User: The target is the F420-non-reducing hydrogenase iron-sulfur subunit D domain-containing protein from Thermodesulfobacterium.

Target: MKGKTLMFVCRELGSEEEMKDREDIVLKTLDCAGDLTVFEVLKALEEGFQQVFVVGCKKGTCKSRIGNLRAEKRMATVRRYLGKWAEGYRLEMVYLNKEKGQTLLDQILKA

Starting nanobody, numbered sequentially along the chain: DVQLQASGGGSVQAGGSLRLSCVASQNISRFLFLGWYRQVPGSQRERVALIVNDYTEYAGSVEGRFTISRDNAKNSIYLQMNNLKPEDSAVYYCRASSLNAYWGQGTQVTVSS

Advisor: Every structure and every shift in binding discussed here comes from computation, with no measurement to confirm it.

User: What do S29L in CDR1 and Y55W in CDR2 do?

Advisor: Predicted binding is about the same, so the parent stays. Leucine, like serine, only grazes target W85. Tryptophan lies against target Y81 as tyrosine does, and its larger ring finds no new partner.

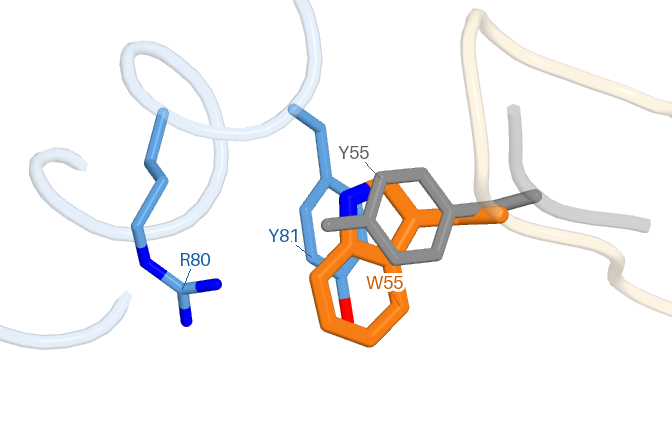
Y55W near target R80 and Y81, with the old side chain gray, the new one orange and target residues blue. Only one of the repeated predictions is pictured each time, with dashes for its possible hydrogen bonds; only those that persist from model to model count as bonds in the text.

User: What about F33G in CDR1 with E57S in CDR2?

Advisor: This mutant is predicted to bind much worse. In the parent, F33 covers target L45 and E46, while E57 meets target F39. The mutant cannot be placed reliably. Removing the phenyl ring may leave a cavity, though the two effects cannot be separated.

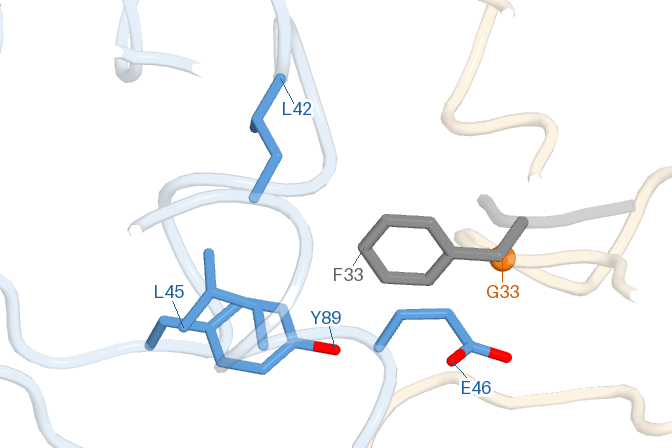
F33G beside target L42, L45, E46 and Y89.

User: And Y55L with Y58A, both in CDR2?

Advisor: The modelled interaction gets stronger, and this becomes the parent. Leucine keeps the contact with target Y81, and position 58 has no consistent partner before or after, so the local contacts do not explain the gain. Elsewhere, framework R47 gains a salt bridge to target E47 but approaches the like-charged target K43, and binder L99 loosens from target Q50.

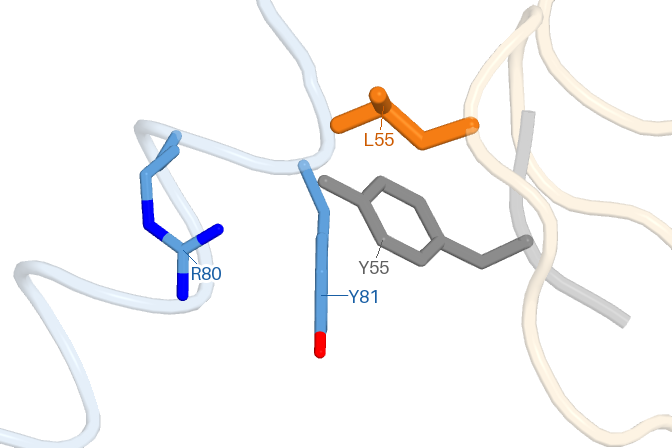
Y55L next to target R80 and Y81.

User: How does L32W in CDR1 fare with R95H in CDR3?

Advisor: The pair is computed to be highly unfavorable, leaving no dependable binding geometry. The parent's L32 nestles among target L82, W85 and Y89, while its R95 holds target E46 through a salt bridge and a hydrogen bond to the backbone. Tryptophan may be too bulky, and histidine is shorter than arginine and mostly neutral.

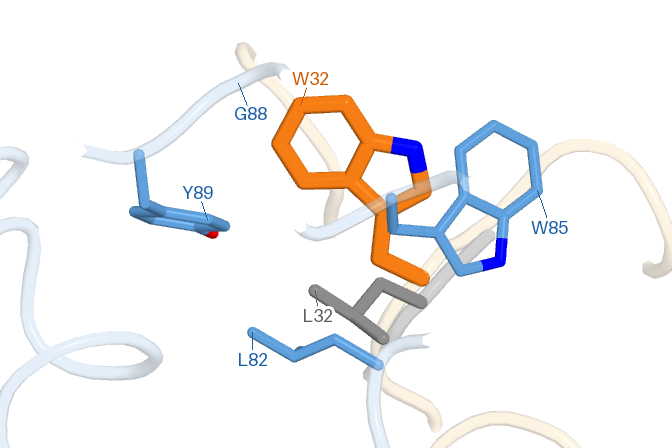
L32W among target L82, W85 and Y89.

User: What happens with R30Y and F33K in CDR1?

Advisor: Predicted binding is far worse, and the mutant's placement is uncertain. Binder R30 only brushes target W85, so the likelier cause is trading the F33 ring for a charge beside the hydrophobic target L45, even with the acidic target E46 nearby.

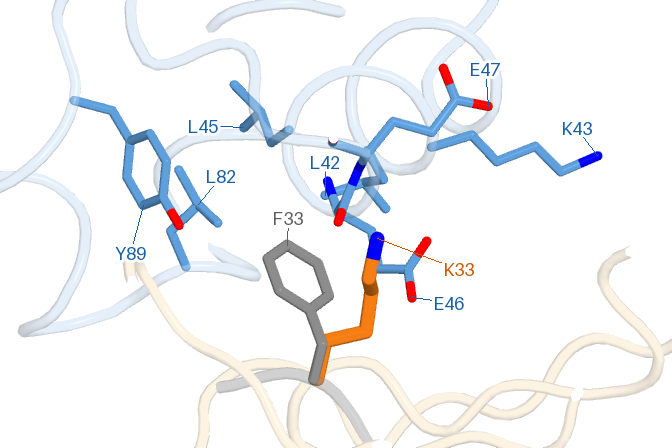
F33K laid onto the parent's pose, near target L42, L45 and E46.

User: What if CDR1 takes S29G and F31S?

Advisor: The modelled interaction gets weaker. Both positions lose their light touch on target W85, and binder N53 stops resting against it too. Glycine and a smaller side chain may leave the loop less well organized.

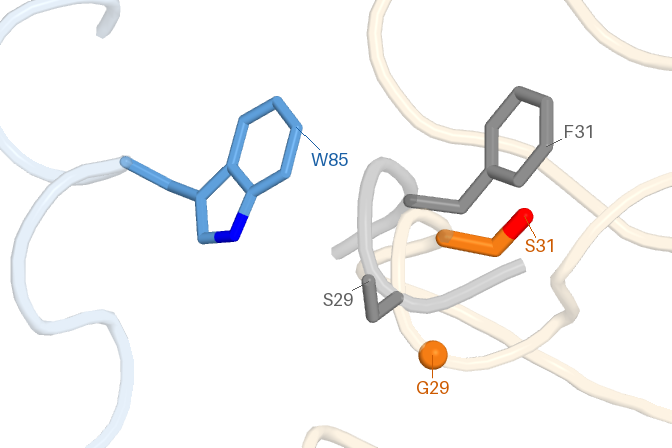
S29G and F31S near target W85.

User: What about L55Y and E57F in CDR2?

Advisor: This mutant is predicted to bind better and becomes the parent. The restored tyrosine meets target Y81 as leucine does. Where binder E57 reaches only target F39, phenylalanine spans target F39, L42 and Y81. A ring plausibly suits this hydrophobic patch better than a carboxylate, although E57F is not tested alone.

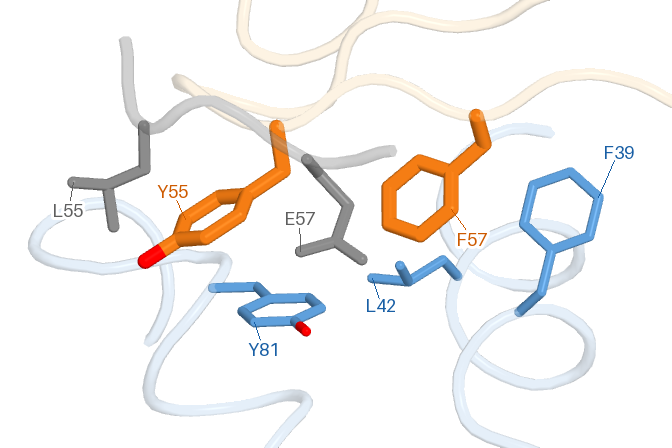
E57F and L55Y by target F39, L42 and Y81, with the old binder laid onto the new pose.

User: And F33L in CDR1 with N53D in CDR2?

Advisor: The modelled interaction gets much weaker, with no trustworthy arrangement of the complex. The parent's N53 hydrogen-bonds to the backbone of target Y81 and L82 and leans on W85. Aspartate lacks asparagine's donor group, and leucine may cover target L45 and E46 less well than F33. Either could be responsible.

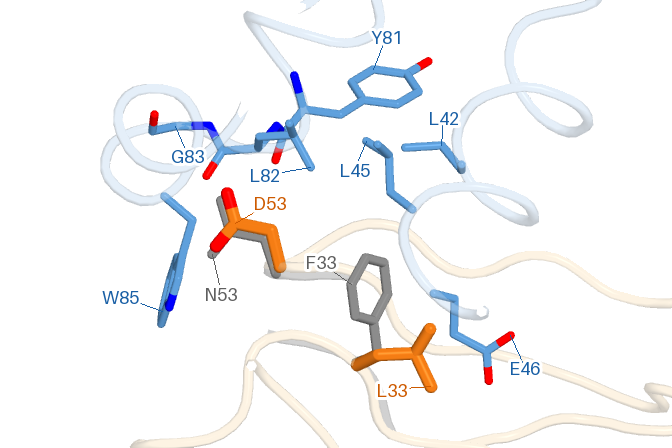
N53D and F33L laid onto the parent's pose, near target L45, E46, Y81, L82 and W85.

User: How about S29I with N53M?

Advisor: These mutations are computed to be unfavorable. Methionine lies against target L82 and W85 but gives up the backbone hydrogen bonds, and isoleucine loses serine's faint contact with target W85. Although binder S98 now meets that tryptophan, the extra packing apparently does not repay the losses.

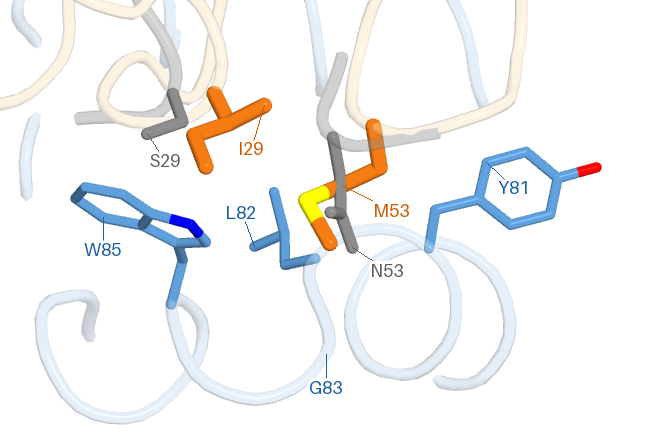
N53M and S29I around target Y81, L82 and W85.

User: What do V52K and Y55T do in CDR2?

Advisor: The mutant is predicted to bind far worse, and its contacts cannot be assigned. In the parent, V52 sits against target L42 and Y55 against target Y81. Lysine probably forces a charge into a nonpolar spot, while threonine offers less surface than a ring.

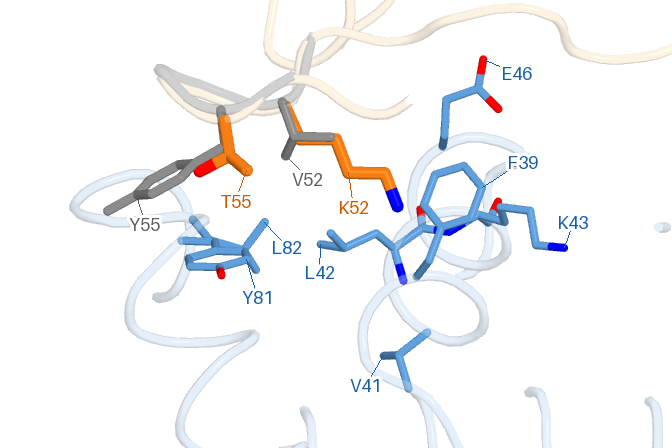
V52K and Y55T laid onto the parent's pose, near target F39, L42 and Y81.

User: And F33Y together with R95L?

Advisor: They are computed to be strongly unfavorable, with no reliable docking. Leucine cannot reproduce the salt bridge or hydrogen bond from binder R95 to target E46. Tyrosine keeps a ring at position 33, but its hydroxyl may fit poorly by target L45.

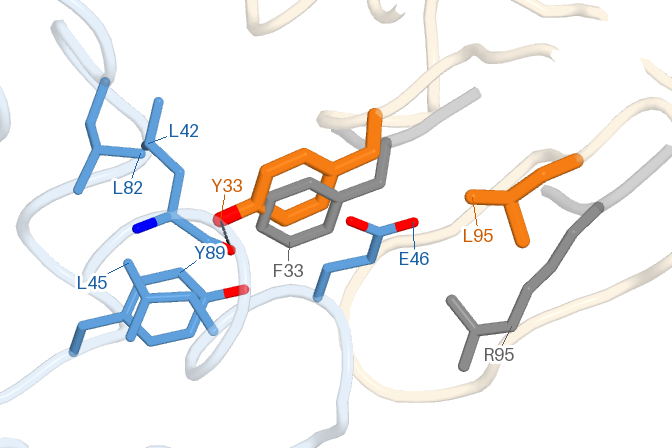
F33Y and R95L beside target L42, L45 and E46.

User: What comes of N53Y with R95Q?

Advisor: Predicted binding is again much worse, and the geometry is unresolved. Glutamine is polar but has no charge to pair with target E46. Tyrosine may also be too large where binder N53 approaches the backbone of target Y81 and L82.

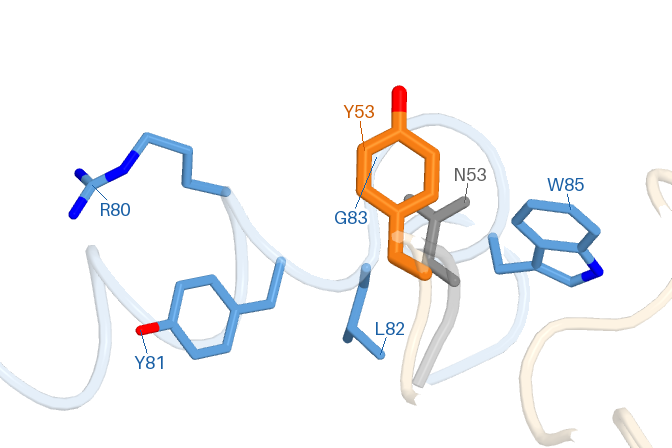
N53Y near target Y81, L82, G83 and W85.

User: How do S97G and L99R in CDR3 fare?

Advisor: The pair is computed to be favorable and is carried forward as the parent. Whereas binder L99 only skims target Q50, the longer arginine lies along target G48 and Q50, a polar loop that may suit it better. Glycine grazes target E46 just as serine does, but its flexibility could help binder S98, which now settles against that glutamate.

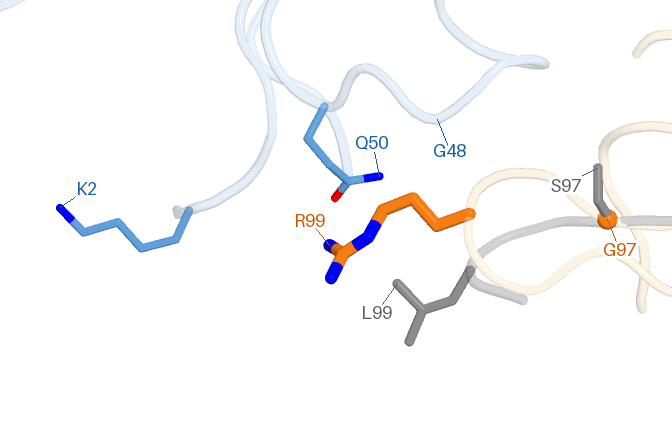
L99R and S97G with target K2, G48 and Q50, the old binder laid onto the new pose.

User: What about L32I in CDR1 and S98T in CDR3?

Advisor: This mutant is predicted to bind worse. Isoleucine keeps target L82 and W85 but loses Y89. Threonine leaves target E46 for glancing contacts with W85 and Y89, and binder R99 slips off target G48. Both new side chains branch near the backbone, which may spoil the fit.

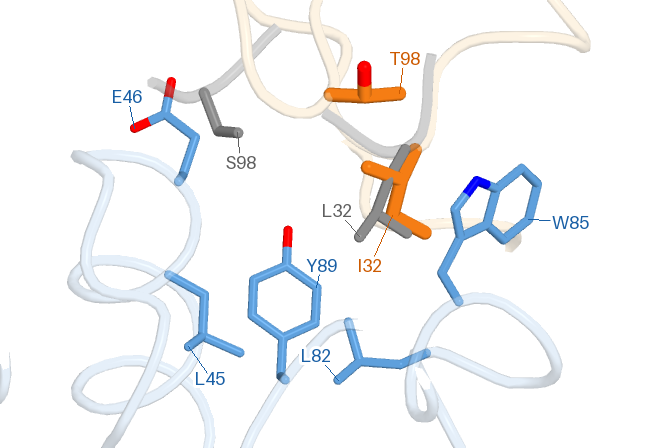
L32I and S98T among target E46, L82, W85 and Y89.

User: And L32P with F57E?

Advisor: The modelled interaction weakens. Proline retains target W85 but loses L82 and Y89, and glutamate retains target F39 but loses L42 and Y81. Binder F33 picks up target L42 and L82, and binder V52 also reaches L82, but this seems too little to replace the lost hydrophobic cover.

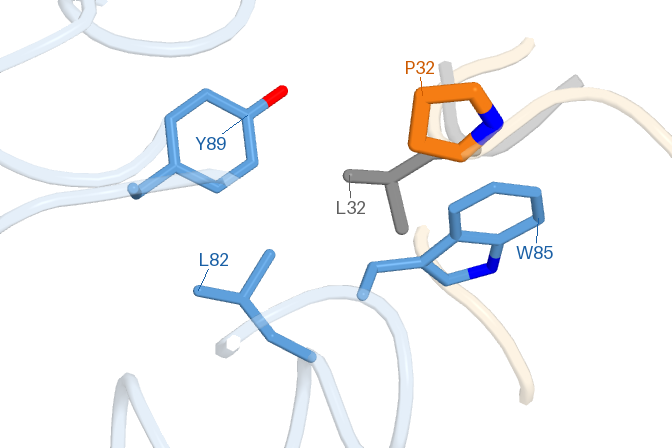
L32P beside target L82, W85 and Y89.

User: What happens with R30L and N53H?

Advisor: Binding is predicted to be worse, though the contacts do not clearly say why. Histidine preserves the hydrogen bond to the target Y81 backbone and the contact with W85, and adds L82. Leucine loses only arginine's light touch on target W85.

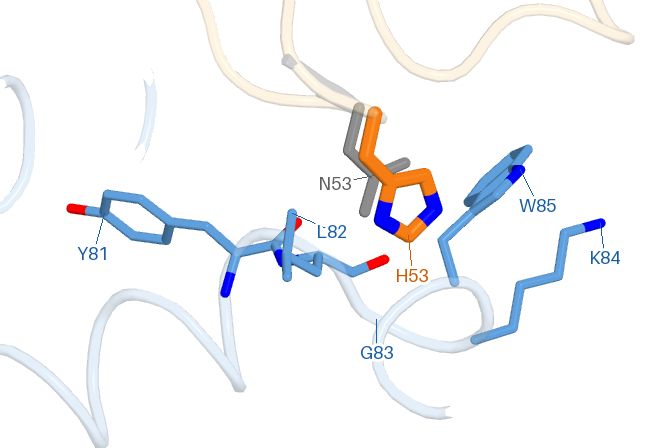
N53H near target Y81, L82 and W85.

User: How about Y55W with A58G in CDR2?

Advisor: The modelled interaction is essentially unchanged, so the parent is kept. Tryptophan again takes tyrosine's place against target Y81, and position 58 is at the fringe of target F39 with or without its methyl group.

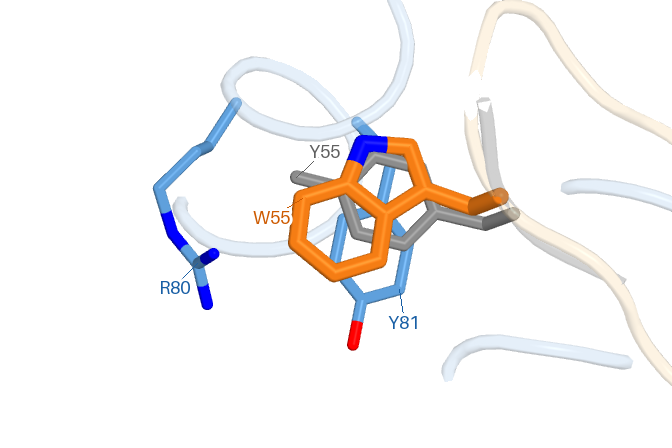
Y55W alongside target R80 and Y81.

User: Which design is best overall, and what does this target want?

Advisor: The best carries E57F, Y58A, S97G and L99R, and is predicted to bind much better than the starting nanobody.

Its sequence: DVQLQASGGGSVQAGGSLRLSCVASQNISRFLFLGWYRQVPGSQRERVALIVNDYTFAAGSVEGRFTISRDNAKNSIYLQMNNLKPEDSAVYYCRAGSRNAYWGQGTQVTVSS

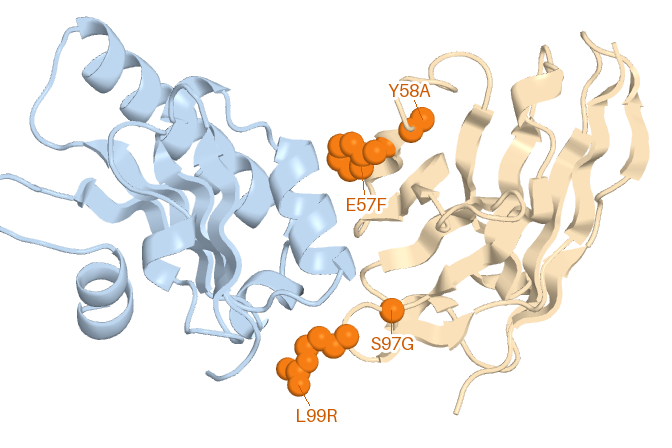
The final complex, with the target pale blue, the binder pale orange and side chains that differ from the start as orange spheres.

The predictions favor a polar grip on target E46, with salt bridges from binder R95 and R47 and a hydrogen bond from binder Y37. Around it they favor well-fitted hydrophobic side chains: L32 against target L82, W85 and Y89, F33 against target L45, V52 against target L42, and F57 across target F39, L42 and Y81. A small hydrogen-bond donor, binder N53, suits the target Y81 backbone, and the long binder R99 suits target G48 and Q50. Binder position 55 is more forgiving, accepting tyrosine, tryptophan or leucine.

They disfavor mutants that remove the charge of binder R95, replace F33 or N53, reshape L32, or put charges at positions 52 and 57. Because the mutations come in pairs, each preference for a single residue remains an inference.